Side-chain preferences of a minibinder against a DUF2695 domain-containing protein

A methionine, with its flexible, sulfur-bearing side chain, lies on a helix of the target, a DUF2695 domain-containing protein from Actinomycetes. The site around it mixes nonpolar and charged residues and includes a histidine on a loop.

The target sequence is: MGEVARRANGGQAHPSAPDRARRRQLRDEYKRAEREARAASLPMSREQLEALVEFVDALVISDGCDHTLRHTRSWVDGQGGLEWGAVAGGLAEFGGYCDCEVVMNCDPVDVFG

The starting design, a minibinder of 69 residues, is: GLSEEEKEEIIKNVVKQINDPEVAKELEKLLRKVRGKHRLSKEDRREYRKLEPFIDSIVLYIAIKELLN

Co-folded model of the target and the binder:
Amino acid sequence: MGEVARRANGGQAHPSAPDRARRRQLRDEYKRAEREARAASLPMSREQLEALVEFVDALVISDGCDHTLRHTRSWVDGQGGLEWGAVAGGLAEFGGYCDCEVVMNCDPVDVFG
Amino acid sequence: GLSEEEKEEIIKNVVKQINDPEVAKELEKLLRKVRGKHRLSKEDRREYRKLEPFIDSIVLYIAIKELLN
């Protein structure tokens, strides 16, 4: 049975194996670039994010979250070389819209892998 | 991470703190929904915010944080 439906297909409704492999490769490259771009959207290092999350977690436990980024901003403002608008935009990419969410959603493992 | 048994204990202990049975039911539903997720969805956040007036916010924060993976 050497006559395969793939040959008789006319080619357009069912991509060939090389075409599927190429599309898979392009999709994988796209996903990698998207992940890297998302991580790059947060302009801080893994170590800085670890310190931020630890700081914010301690303050949420002691002082609560008022559903703003007040503790996060306090930490960022205390760091040299971090621009608040860029940091806030990056945290929002990962679901960090308030101090609670920074801890819960912007964990270094989730951001950097 | 916590074991599944430890997470179950957290849910039961937190829900027991709620006197209003309707609120307790909705809280349990949220906690079981977020159990094992990596992060909160926008929908989860809306439910979380609705429940905050009925429970100590720090208790709720700790519980959700411990239930996420």

All structures and binding effects described here come from computation rather than measurement. Each trial introduces mutations into the best binder so far, the incumbent, and is judged against it.

The first trial is R49H+I58R, on the binder's third and fourth helices. The starting design cannot be placed reliably on the target, so the old contacts are unknown. The change is predicted to help binding, and the variant becomes the incumbent. H49 rests against target H67 and hydrogen-bonds to target E101, while R58 hydrogen-bonds to the backbone of target I61 and S62. An isoleucine side chain cannot form such bonds, although either mutation could account for the gain.

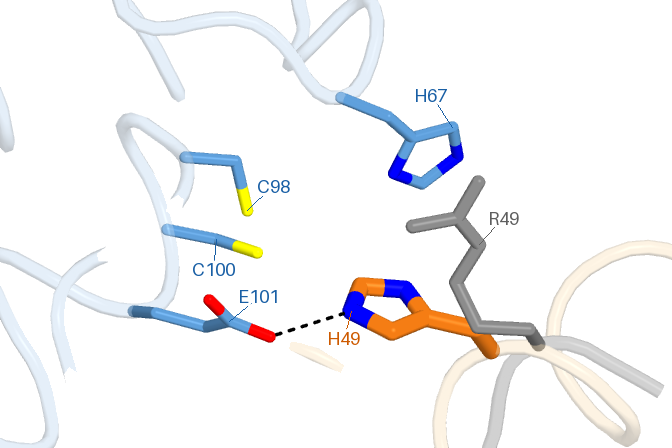
R49H is shown near target H67, C98, C100 and E101, with the old side chain gray, the new one orange and target residues blue. These views use one predicted model apiece and draw its polar contacts as dashes; a bond that most other predictions lack is treated as absent in the text.

In Y61L+L68M, the tyrosine being replaced sits on the fourth helix, hydrogen-bonding to target D57 and lying against target V60, I61, C100, V103 and M104. Binder L68, in the terminal loop, touches target M104. The variant behaves in the model as a severely compromised binder, with no dependable placement. Leucine lacks both the ring and the hydroxyl of tyrosine, a plausible cause, though L68M may contribute.

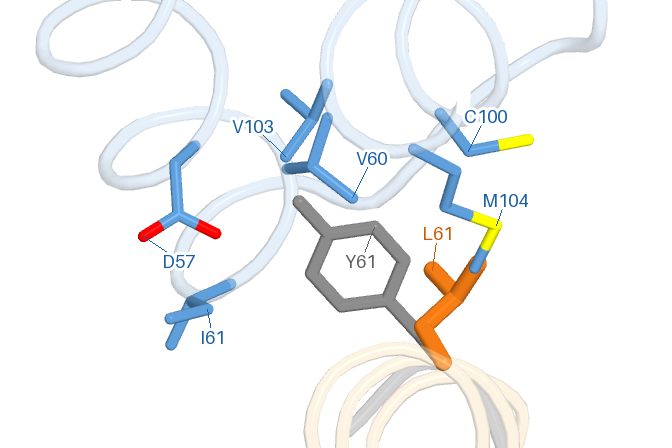
Y61L is laid onto the earlier design's pose beside target D57, V60, I61, C100, V103 and M104.

I64M alters a fourth-helix residue that leans on target M104. The model estimates that it greatly boosts binding, and it is carried forward. Yet M64 only grazes target M104, and binder Y61 loses its contact with that residue. An unbranched side chain may sit more comfortably in the helix, but the contacts do not explain the gain.

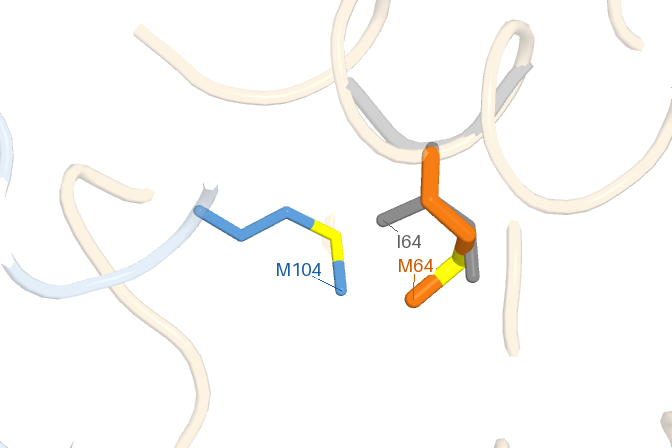
I64M is shown beside target M104.

R39E+Y61N changes the binder's tyrosine together with a loop arginine that touches target N105 and lies near the like charge of target R38. Should the pair be adopted, the target is expected to be held far more weakly. No reliable complex emerges. Glutamate ought to relieve the repulsion, so the lost tyrosine contacts are the likelier cause.

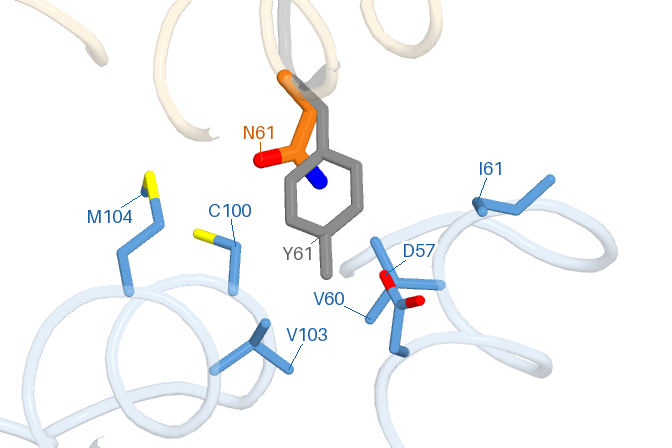
Y61N is superimposed on the earlier design's pose, with target D57, V60, I61, C100, V103 and M104.

R39M+Y48L replaces the same arginine beside target N105, along with a third-helix tyrosine that contacts target C100 and M104. The change is predicted to hurt binding badly, leaving the binder's position uncertain. Removing a charge near target R38 is evidently not enough, and the loss of either original side chain could be responsible.

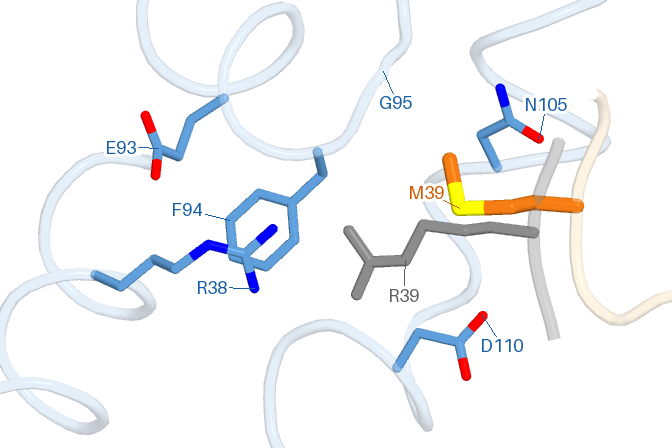
R39M appears among target R38, E93, F94, G95, N105 and D110.

Y61N+K65M alters two fourth-helix partners of target D57: the tyrosine that hydrogen-bonds to it, and a lysine that forms a salt bridge with it while touching target M104. The variant is modelled as a much poorer binder, without a settled binding mode. Methionine cannot supply the charge and asparagine has a short reach, so the aspartate may be left unpartnered.

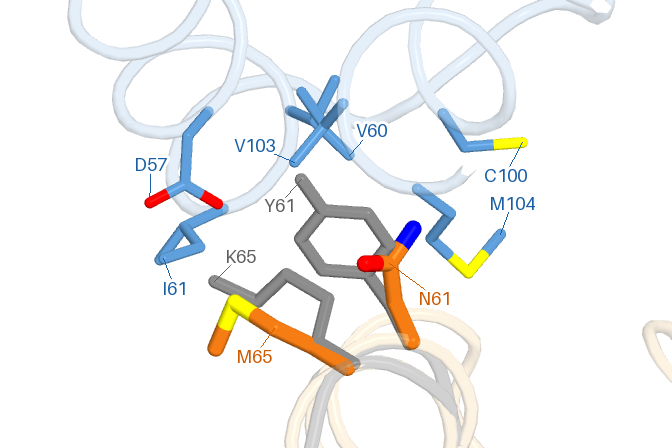
Y61N+K65M is laid onto the earlier design's pose near target D57, V60, I61, C100, V103 and M104.

L40Y+K65Y exchanges that salt-bridging lysine and a loop leucine, which touches target M104 and hydrogen-bonds through its backbone to target N105. The model estimates that the pair sharply diminishes binding and offers no trustworthy arrangement of the chains. The lost charge, crowding by the new rings, or both may be to blame.

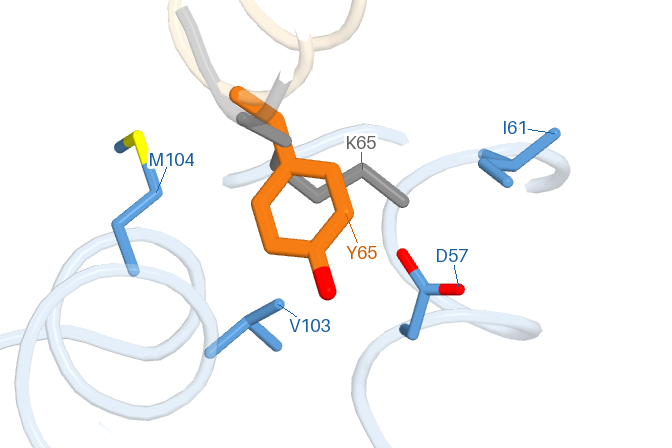
K65Y is shown with target D57, I61, V103 and M104.

R45K+H49R lies on the third helix. In the incumbent, R45 contacts target Y97 and forms a salt bridge with target E101, while H49 hydrogen-bonds to target H67 and E101. Should the pair be adopted, the target is predicted to be held more tightly, and both mutations are kept, returning position 49 to arginine. K45 hydrogen-bonds to target H67 and touches target E101, and R49 also lies against that histidine. Binder Y48 moves to it from target C100 and M104, binder Y61 trades target V103 for M104, and binder R39 gains a hydrogen bond to the backbone of target F94. The benefit may come from this regrouping around the histidine, with neither mutation separately credited.

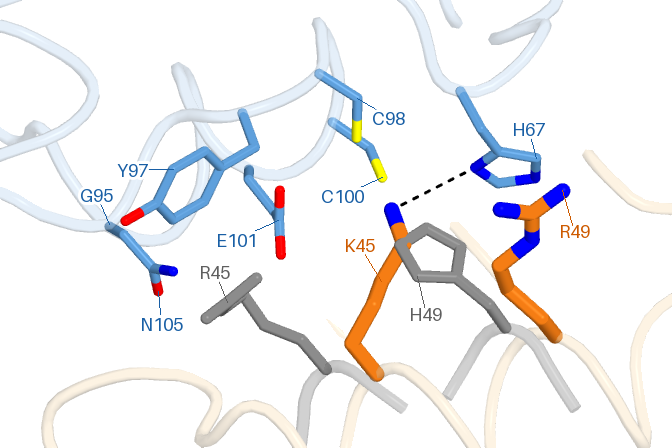
R45K+H49R is shown among target H67, G95, Y97, C98, C100, E101 and N105.

Y61K changes only the tyrosine, which now bonds to target D57 and covers target V60, I61, C100 and M104. The change is computed to hurt binding severely, and no credible complex remains. Here the loss belongs to one position. Lysine could in principle pair with the aspartate, so its failure suggests that the broad aromatic surface matters.

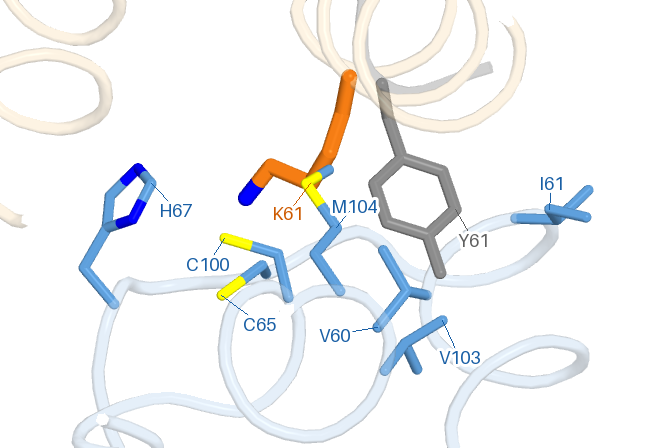
Y61K is overlaid on the earlier design's pose with target V60, I61, C65, H67, C100, V103 and M104.

N13L+Y61K combines the same tyrosine replacement with a mutation on the first helix, where N13 has no lasting target contact. The variant behaves computationally as a heavily compromised binder and cannot be positioned with confidence. A leucine away from the interface apparently cannot make up for the missing ring.

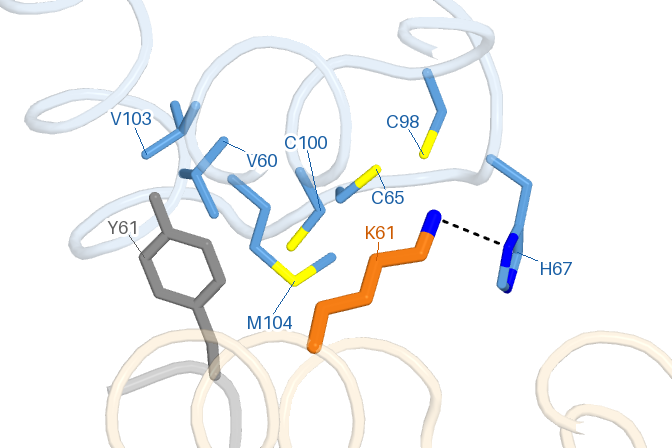
Y61K appears with target V60, C65, H67, C98, C100, V103 and M104.

S57D+Y61N replaces the tyrosine on the target's nonpolar patch and a fourth-helix serine that makes no persistent contact. The model estimates that binding is greatly diminished, with no well-defined interface. The added acid might be unwelcome near an acidic target surface, but losing the tyrosine is the simplest explanation.

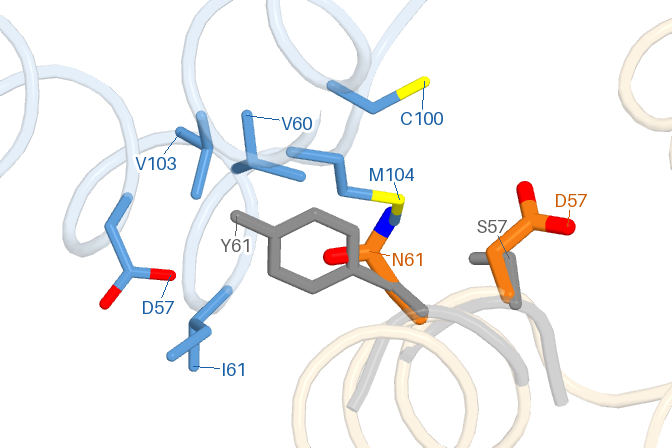
S57D+Y61N is laid onto the earlier design's pose beside target D57, V60, I61, C100, V103 and M104.

H38Y changes a binder loop histidine that rests on target D110 and hydrogen-bonds to it. Should it be adopted, the target is expected to be held about equally tightly, so the incumbent stays. Y38 merely brushes target M104 and D110, which suggests that the hydrogen bond is dispensable, at least when a ring remains.

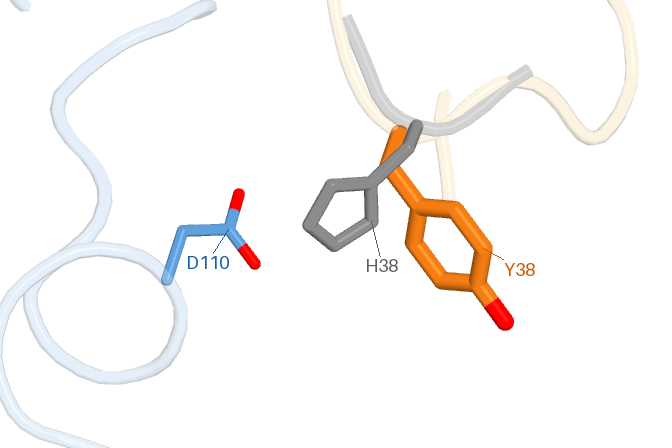
H38Y is shown beside target D110.

H38N+Y48L replaces that partner of target D110 together with the tyrosine now lying against target H67. The change is predicted to hurt binding. N38 makes only glancing contact with target M104 and D110, and L48 keeps no steady hold on the target. Since H38Y loosens the same contact at no clear cost, suspicion falls on Y48L, although it is not isolated.

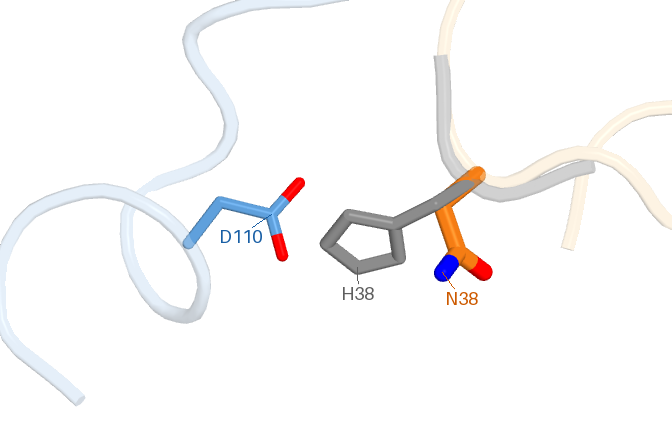
H38N is shown beside target D110.

R49K+L68F alters binder residues that touch target H67 and M104, respectively. The variant is modelled as a weaker binder. Both new side chains keep those partners, but binder L40 loses its contact with target M104. The bulkier phenylalanine may disturb packing around the methionine, or lysine may cover the histidine less well than arginine.

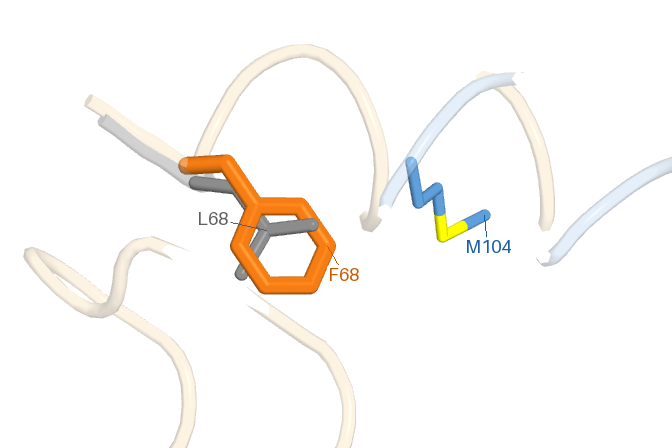
L68F appears next to target M104.

L40R+Y48F puts a charge in place of the leucine that meets target M104 and N105, and removes the hydroxyl from the tyrosine beside target H67. The model estimates that the pair strongly diminishes binding, and the binder has no assured placement. Arginine may suit the methionine's nonpolar surroundings poorly, though a role for the hydroxyl cannot be excluded.

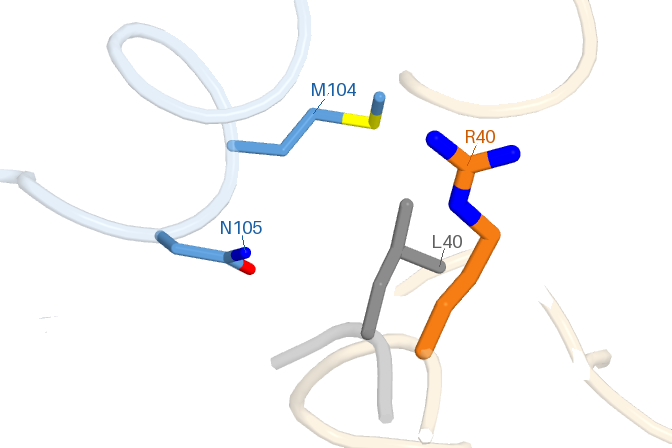
L40R is shown with target M104 and N105.

R39K changes the loop arginine that sits near target R38, bonds to the backbone of target F94 and touches target N105. Should it be adopted, the predicted hold on the target is about the same, and the incumbent is retained. K39 preserves these relationships and adds a salt bridge to target D110. The bridge brings no evident benefit, perhaps because water competes for the charges.

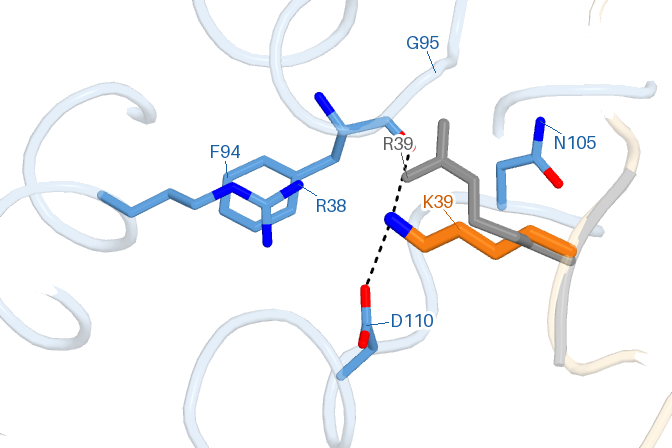
R39K appears among target R38, F94, G95, N105 and D110.

R49F+R58E replaces the binder arginines that lie against target H67 and I61. The change is predicted to hurt binding greatly. F49 and E58 keep the same partners, so the contacts do not account for the loss. Charge may do so, since the pair makes the binder more negative opposite a site bearing target D57 and E101.

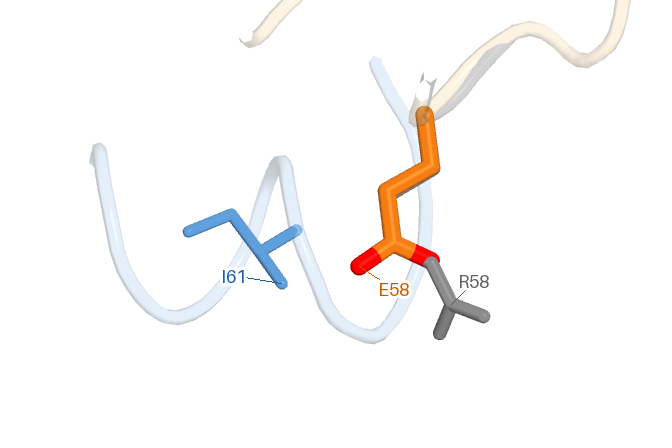
R58E is shown beside target I61.

K65N alters only the lysine that pairs with target D57 and, in this incumbent, touches target V103. The variant behaves in the model as a far weaker binder, for which no convincing complex is found. Asparagine is shorter and neutral, and the earlier variants with methionine or tyrosine here also fare poorly, consistent with a need for the salt bridge.

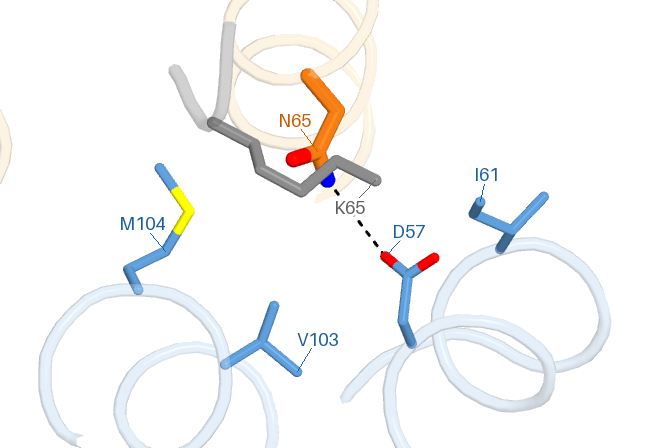
K65N is shown with target D57, I61, V103 and M104.

The best design overall carries R45K+I58R+I64M, with position 49 back at its starting arginine. It is predicted to bind far better than the start, through a confidently modelled interface.

Its sequence is: GLSEEEKEEIIKNVVKQINDPEVAKELEKLLRKVRGKHRLSKEDKREYRKLEPFIDSRVLYIAMKELLN

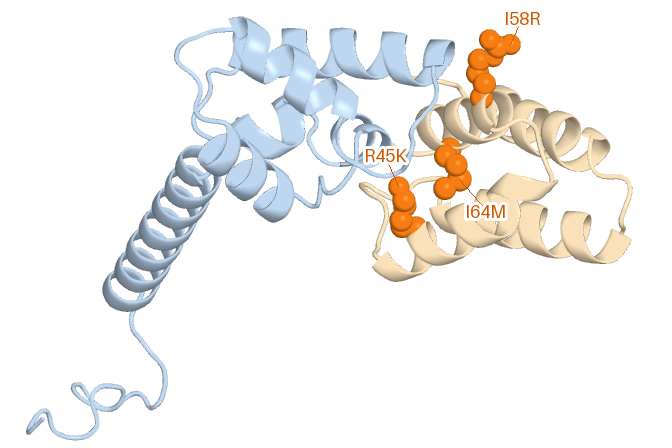
The whole final complex is shown with the target pale blue, the binder pale orange and the side chains that differ from the start as orange spheres.

The predictions favor, most clearly, a binder whose fourth helix presents Y61 and K65. The tyrosine spreads over target V60, I61, C100 and M104 and hydrogen-bonds to target D57, while the lysine gives that aspartate a positive partner. Methionine is strongly preferred to isoleucine at binder position 64, where it joins binder L40 and L68 in a nonpolar group around target M104. Target H67 is met by binder K45, Y48 and R49, with a further hydrogen bond from binder E52, and binder R58 lies against target I61. The support for leucines at 40 and 68, tyrosine at 48 and positive side chains at 45, 49 and 58 comes only from paired mutations and is less certain.

The binder's loop is more forgiving near target D110, accepting tyrosine at 38 or lysine at 39. Elsewhere, the predictions argue against giving up the tyrosine at 61 or the charge at 65 and, more tentatively, against enlarging the leucines beside target M104, replacing the tyrosine at 48, or making the binding face more acidic.